The target is the probable GTP-binding protein EngB from Holosporaceae.

Target sequence: MIKVVNKTYFISELPENNKYEIAFIGRSNVGKSSLLNAILNHKISRVSKTPGCTRWLGYYQFKDISLIDLPGYGYAEMSKKRIGLIDTMIEKYLLSGRVNELWVLIDSRRGIMEIDLEIINFARENNVELKIISTKNDKKDVKIMEAYFYTSAKTKHGIDKITAYMNEINSNHSNHR

Starting minibinder, 70 residues: MSVAEEIAELERQLRIYDAIVSSLLRRYTRIVRQGSKPDEESDRLFRQGFYYLNKIDELNARLREARARQ

The two are predicted to dock like this:
């Protein structure tokens, strides 16, 4: 049921997409790994021990749904060229036609920032189905924001709603025969 | 070698790697805009770009250390 694909640097090495695909993206430290661990009820382990190799695509499965863990963005002092390389890779993936939903994770204490809007606007302009996910809602000083799901991986808040949503997708799309 | 000479050499190396990354990024962007499907050439250019950017980070760290000794 749950599969963890080893590290990949290449979109072309992702498994063929015969399933509903949800991609996860957000600023670094938004809690993306913690959210994925909570959804999968499984500790996701890194496959690379080299610091320079920790920036890769992750592939997981929730029943018949493919979950894609995209590289984070918005590192403090990230170079313009590194931003350009990552943005171009993300553009290629989002325009490939394989993604069904893009989930943009937003830290509830910081809210949507200008760098998040770049991804959101790109997805909307290219008709990529978008969902805003508010994370870390167990923290103090949470900002008011509109989101499709409000979550805390620490307390498991909102995780049952996410898994119910994913189970509904499986019921509607899992078998055409 | 003096600290000033070390700084100059590190800055020279940074210019070289910066030029390499600029070339790789232009080629990568061009190939991606020509097609949106995954392919091995674009993935190779991404990997090379990633590698040289990490080398630049290493050189910048050494440059900061050398400047602190100046």
């Amino acid at each position: 049921m749950i599969k963890v694909v080893n590290k990949t640097y290449f979109i072309s090495e992702l498994p063929e997409n015969n399933k509903y695909e949800i991609a996860f993206i957000g600023r670094s430290n938004v809690g993306k790994s913690s959210l994925l661990n909570a959804i999968l009820n499984h500790k996701i382990s890194r496959v690379s021990k080299t610091p320079g190799c920790t920036r890769w695509l992750g592939y997981y499965q929730f029943k018949d749904i493919s979950l894609i863990d995209l590289p984070g963005y918005g590192y403090a002092e990230m170079s313009k060229k590194r931003i350009g390389l990552i943005d171009t890779m993300i553009e290629k993936y989002l325009l490939s036609g394989r993604v069904n939903e893009l989930w943009v994770l937003i830290d509830s204490r910081r809210g949507i920032m200008e760098i998040d809007l770049e991804i959101i606007n790109f997805a909307r302009e290219n008709n990529v189905e978008l969902k805003i996910i508010s994370t870390k809602n167990d923290k103090k000083d949470v900002k008011i924001m509109e989101a499709y799901f409000y979550t805390s991986a620490k307390t498991k808040h909102g995780i049952d709603k996410i898994t119910a949503y994913m189970n509904e997708i499986n019921s509607n799309h899992s078998n055409h025969r | 070698m003096s600290v000033a000479e070390e700084i100059a050499e590190l800055e020279r190396q940074l210019r070289i790697y910066d030029a390499i990354v600029s070339s790789l990024l232009r080629r990568y962007t061009r190939i991606v805009r020509q097609g949106s499907k995954p392919d091995e050439e674009s993935d190779r250019l991404f990997r090379q770009g990633f590698y040289y950017l990490n080398k630049i980070d290493e050189l910048n760290a050494r440059l900061r250390e050398a400047r602190a000794r100046q």

All structures and binding effects described here come from prediction, not measurement.

## Step 1: L25Y

Compared with the starting design, our first reference, the binder carrying L25Y shows a predicted loss of affinity. Leu25, on the binder's first helix, rests against the target's Leu85. Tyrosine keeps that contact and also reaches Gly84, while the binder's Phe50 picks up the target's Arg82 and Ile86. These added contacts don't explain the loss, though a bulky ring with a polar tip may suit the spot less well than leucine.

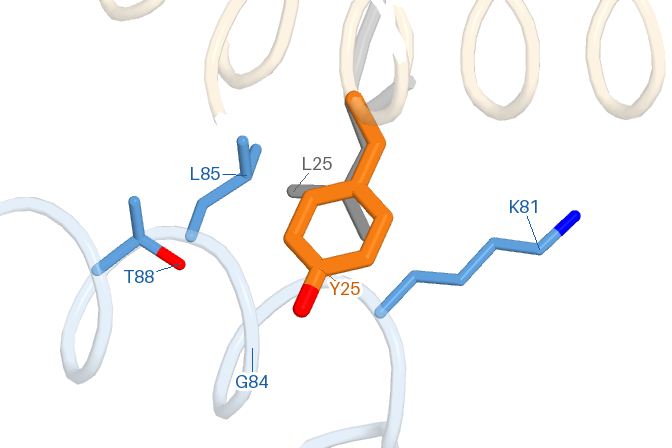
L25Y near the target's Lys81, Gly84, Leu85 and Thr88, with the old side chain in gray, the new one in orange and target residues in blue. Throughout, dashed lines are the polar contacts of just the one model drawn; the text follows the consensus of the predictions, so the two can differ.

## Step 2: D18Y/P38L

Modelled binding by the D18Y/P38L variant trails that of the reference. On the first helix, Asp18 forms a salt bridge with the target's Lys81, which uncharged tyrosine can only lean against. In the binder's loop, Pro38 touches the target's Ile11 and Ser12, whereas leucine meets Ile11, Lys92 and Ser96. Losing the charge pair or proline's rigidity could be costly, but neither substitution is tested alone.

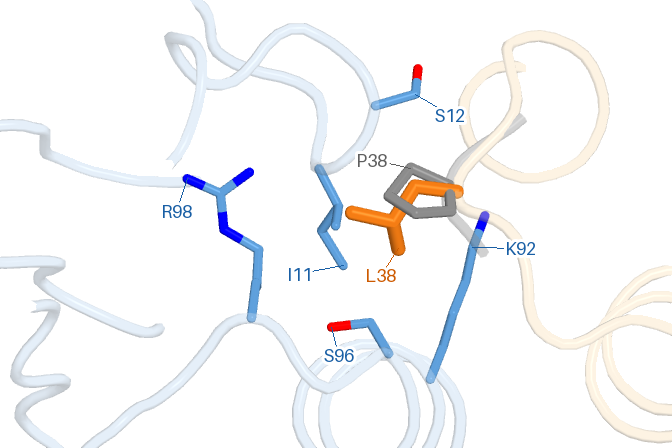
P38L beside the target's Ile11, Ser12, Lys92 and Ser96.

## Step 3: L25R

With L25R present, the binder's hold on the target is predicted to loosen. The variant cannot be placed reliably on EngB, so its contacts are unknown. Since both arginine and tyrosine fall short, the target's Leu85 probably prefers a moderately sized, fully nonpolar neighbor, and the binder keeps Leu25.

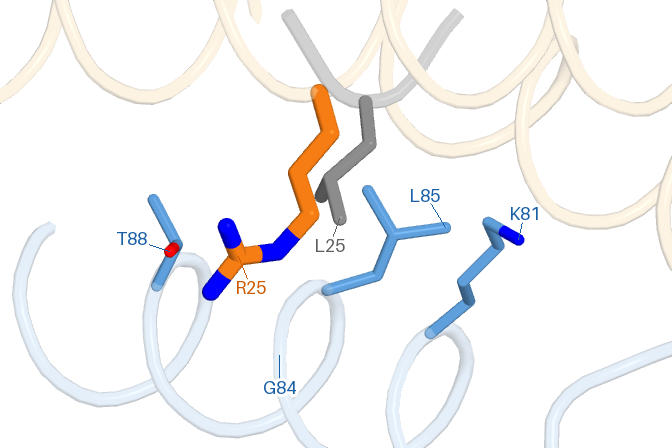
L25R with the target's Lys81, Gly84, Leu85 and Thr88.

## Step 4: V32D

There is reason to expect that V32D makes binding neither stronger nor weaker. Val32, late in the first helix, lies against the target's Thr88 and Lys92, while aspartate finds no lasting partner. The binder's Ser42 also loses its hydrogen bond to Lys92. New contacts may compensate, as the binder's Leu25 reaches the target's Lys81 and its Tyr28 gains packing and a backbone hydrogen bond with Lys92. The reference stays unchanged.

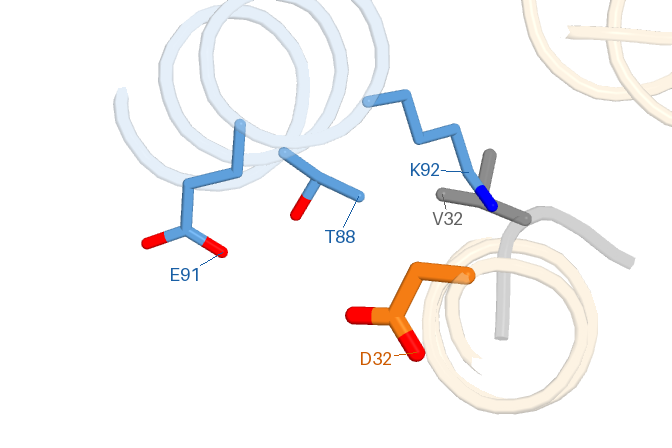
V32D near the target's Thr88, Glu91 and Lys92.

## Step 5: L25Y/N54A

With L25Y/N54A in place, the binder is predicted to underperform the reference by a wide margin. Tyrosine again replaces the leucine facing the target's Leu85, and alanine removes the second-helix amide that hydrogen-bonds to the target's Arg82. No dependable bound structure emerges. The drop exceeds that of L25Y alone, suggesting that Asn54 matters, at least alongside Tyr25.

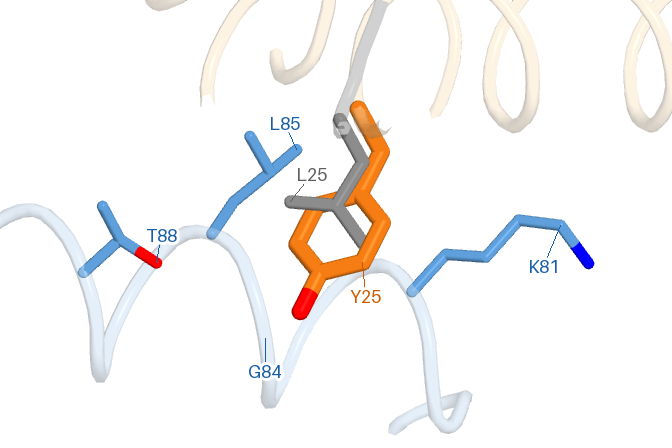
The L25Y substitution of this pair, with the target's Lys81, Gly84, Leu85 and Thr88.

## Step 6: V21D

The V21D variant's computed affinity decreases sharply. Val21, on the first helix, sits against the target's Lys81, and where aspartate would sit is uncertain. An acid beside a lysine sounds attractive, but lysine carries its charge at the end of a long hydrocarbon stem. Valine may be covering that stem, a job aspartate would do poorly.

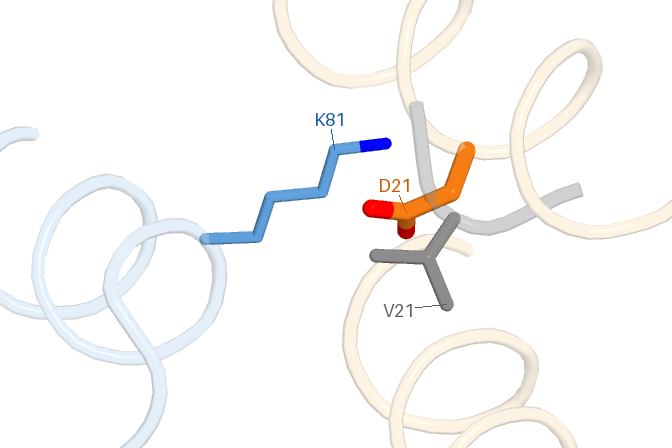
V21D next to the target's Lys81.

## Step 7: V32L

Relative to the reference, the binder carrying V32L loses predicted affinity. The modelled complex is too uncertain to show whether leucine keeps valine's contacts with the target's Thr88 and Lys92. Because aspartate is tolerated here, the trouble may be leucine's extra bulk, and Val32 stays.

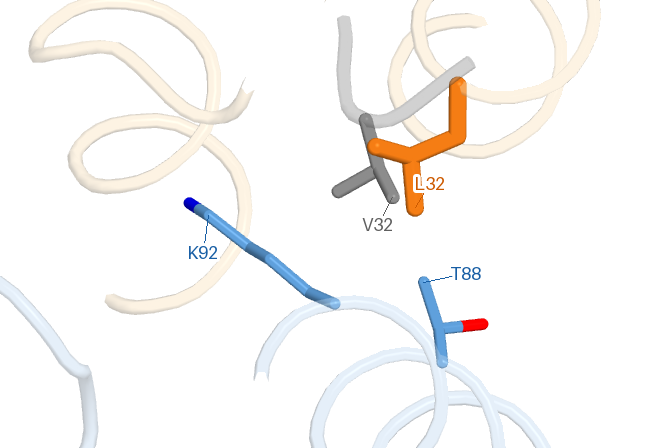
V32L beside the target's Thr88 and Lys92.

## Step 8: R47E

Predicted binding by the R47E variant resembles that of the reference. Arg47, on the second helix, lies against the target's Phe10, and glutamate does the same. The aromatic ring plausibly meets the methylene groups that both side chains offer, which would make the sign of the charge secondary. The substitution is not carried forward.

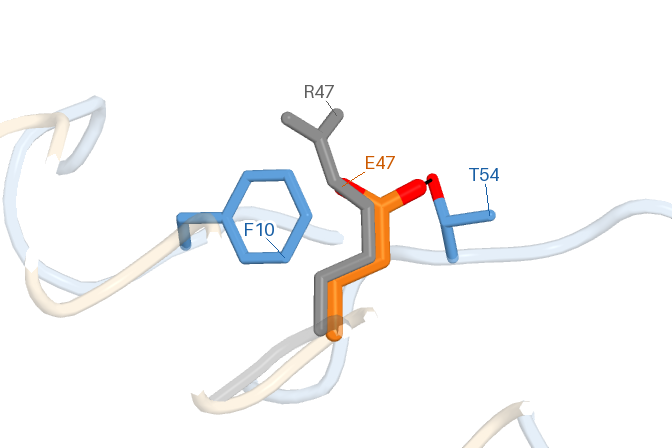
R47E with the target's Phe10 and Thr54.

## Step 9: D43L

Once D43L is introduced, the binder's grip is expected to loosen greatly. Asp43, on the second helix, hydrogen-bonds to the target's Ser12. Leucine's side chain cannot make that bond, and the variant has no trustworthy placement on the target. A likely cause is that a greasy group now faces a hydroxyl in need of a polar partner.

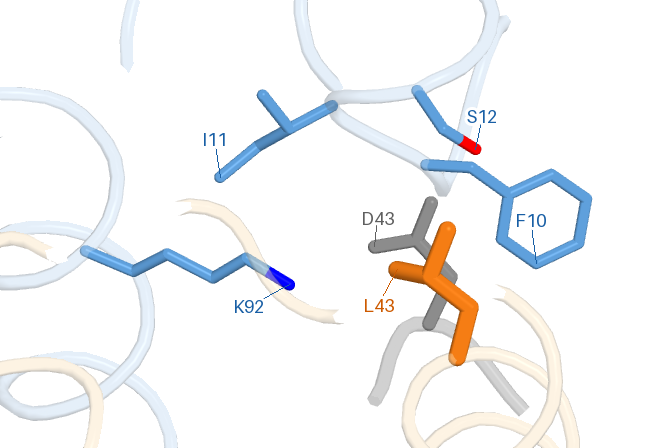
The D43L variant laid onto the reference's pose, with the target's Phe10, Ile11, Ser12 and Lys92.

## Step 10: S22E/F46V

S22E/F46V is expected to leave binding about as strong as before. On the first helix, Ser22 hydrogen-bonds to the target's Lys81, while glutamate simply rests against it. On the second, Phe46 covers the target's Leu85 and Met89, while the smaller valine touches Phe10 instead. The binder's Phe50 also gains contact with the target's Ile86. The substitutions could each be neutral or could offset one another, and neither is kept.

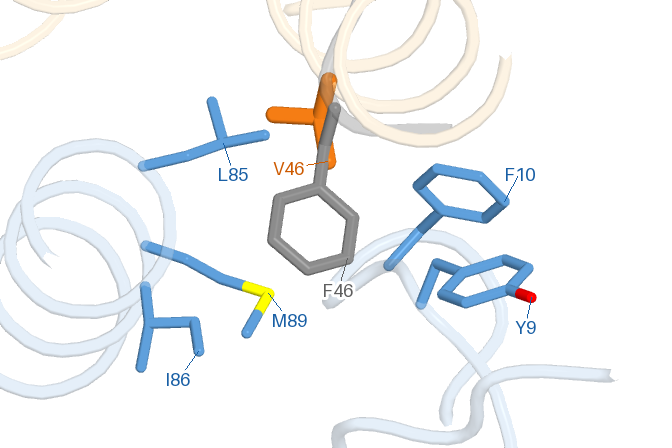
F46V among the target's Tyr9, Phe10, Leu85, Ile86 and Met89.

## Step 11: G49T

With G49T in place, the binder outperforms the reference in predicted binding. Gly49, on the second helix, has no side chain and only grazes the target's Leu85, whereas threonine packs against it. Elsewhere, the binder's Leu25 and Phe50 gain contacts with the target's Lys81 and Tyr9, respectively, and its Tyr28 loses touch with Met89.

Threonine probably fills a gap beside the leucine, and replacing a flexible glycine may also steady the helix. The G49T variant becomes the reference.

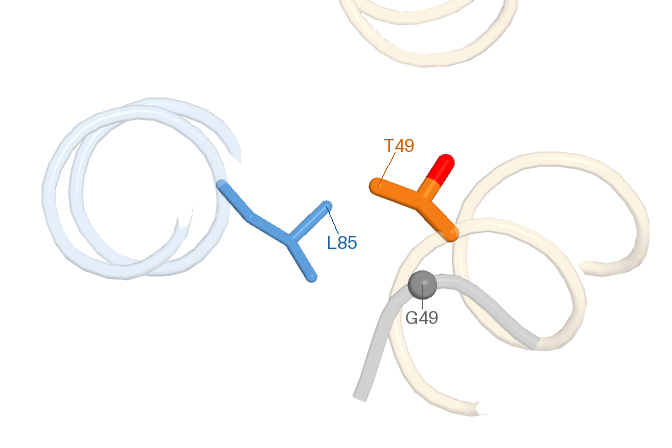
G49T next to the target's Leu85.

## Step 12: F50N

The F50N variant's modelled affinity holds at about the level of the new reference. Phe50, on the second helix, contacts the target's Tyr9, Trp56 and Leu85. Asparagine exchanges these for a hydrogen bond to Arg82, while the binder's Asp43 gains a contact with the target's Phe10 and a salt bridge with Lys92. The polar gains seem to balance the lost packing, and Phe50 is retained.

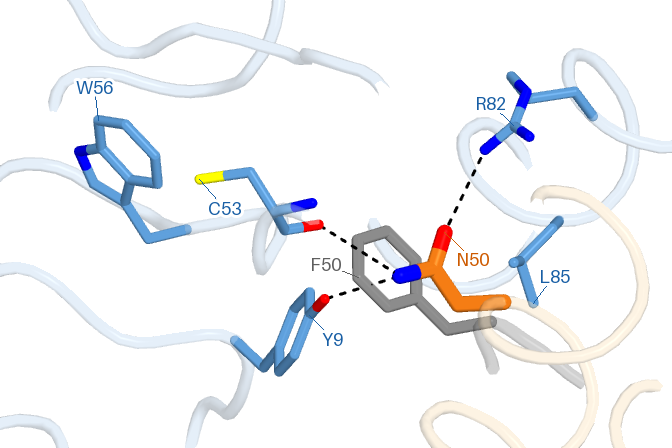
F50N among the target's Tyr9, Trp56, Arg82 and Leu85.

## Step 13: V21Y

Against the reference, the binder carrying V21Y shows a large computed loss of affinity. Tyrosine still lies along the target's Lys81 and adds a hydrogen bond to its backbone. The binder's Asp18, Tyr28 and Val32 gain contacts too. However, its Ser22 loses the hydrogen bond to Lys81, Leu25 slips off that lysine, and Leu53 loses a backbone hydrogen bond with the target's Arg82.

The large ring appears to disturb its neighbors' fit. Together with V21D, this suggests that position 21 needs something both small and nonpolar.

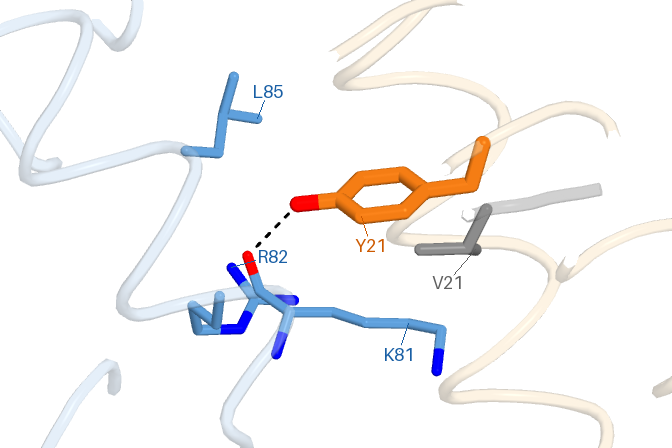
V21Y with the target's Lys81, Arg82 and Leu85.

## Step 14: S22L/Y28E

Predicted binding by the S22L/Y28E variant falls far behind that of the reference. Leucine removes the hydroxyl that bonds to the target's Lys81, and glutamate replaces a first-helix ring lying across the target's Leu85 and Thr88. Placing a charge by that largely nonpolar surface could be expensive. Without a reliable complex or either substitution alone, though, the loss cannot be assigned to one of them.

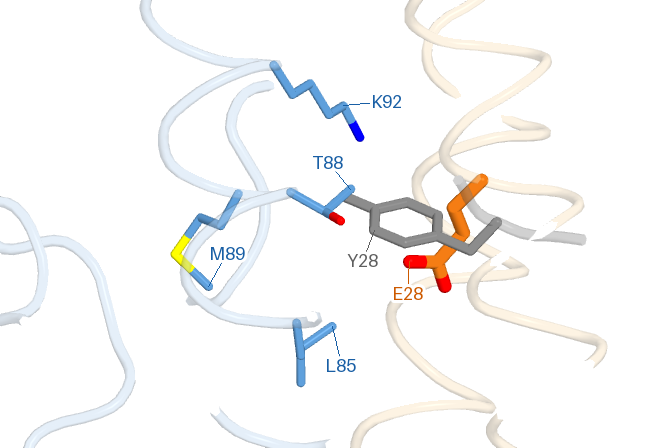
Y28E near the target's Leu85, Thr88, Met89 and Lys92.

## Step 15: L14I/T29I

With L14I/T29I present, the binder's hold is predicted to tighten. Both positions are on the first helix. Neither leucine nor isoleucine at 14 makes a consistent target contact. Thr29 only brushes the target's Thr88, while isoleucine, longer and without the hydroxyl, settles against it. That packing is a plausible source of the gain, but L14I could contribute through the binder's own fold. Both substitutions are kept.

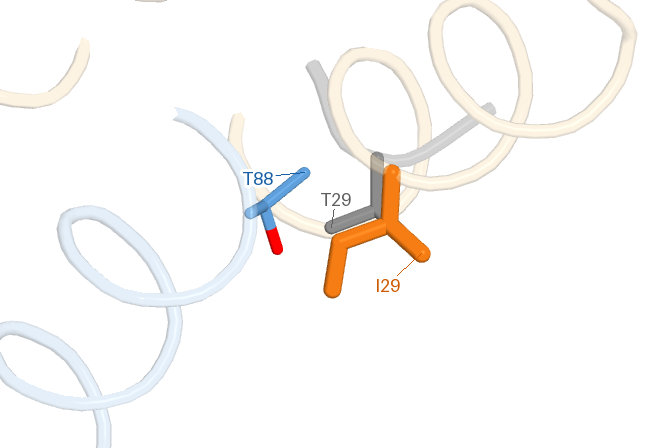
T29I beside the target's Thr88.

## What EngB wants from a binder

The best design overall is L14I/T29I/G49T, with a confidently modelled interface and far better predicted binding than the start.

Final sequence: MSVAEEIAELERQIRIYDAIVSSLLRRYIRIVRQGSKPDEESDRLFRQTFYYLNKIDELNARLREARARQ

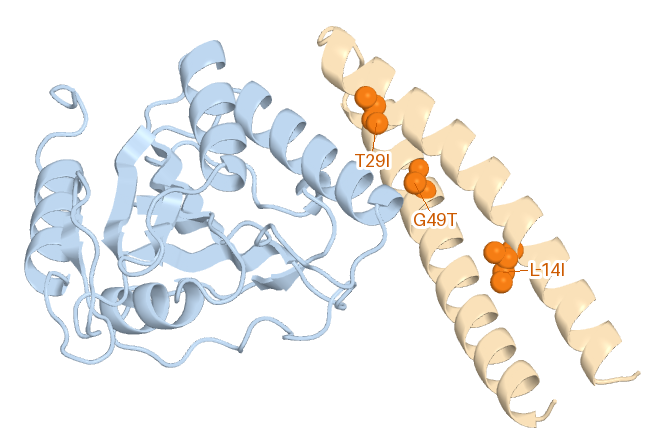
The whole final complex, with the target in pale blue, the binder in pale orange and the side chains changed by L14I/T29I/G49T as orange spheres.

The predictions favor a binder that covers the target's Leu85 and Thr88 with snug, mostly nonpolar side chains. Leu25, Tyr28, Ile29 and Val32 do this from the first helix, and Phe46, Thr49 and Leu53 from the second. Both improving steps include a modest enlargement of a residue that scarcely reaches this patch.

Around that center, the predictions favor keeping polar partners: the binder's Asp18 and Ser22 for the target's Lys81, Asn54 and Asp57 for Arg82, and Asp43 for Ser12. Of these, only Asp43 is tested alone. The final model also pairs the binder's Asp39 and Arg33 with the target's Lys92 and Glu91, respectively. Binder positions 47 and 50 look more forgiving, accepting glutamate and asparagine in turn.

The changes to avoid, by these predictions, are an acid or a large ring at binder position 21, tyrosine or arginine at 25, and leucine at 32 or 43. Added bulk appears most useful where there is a gap to fill and the surrounding hydrogen bonds can stay intact.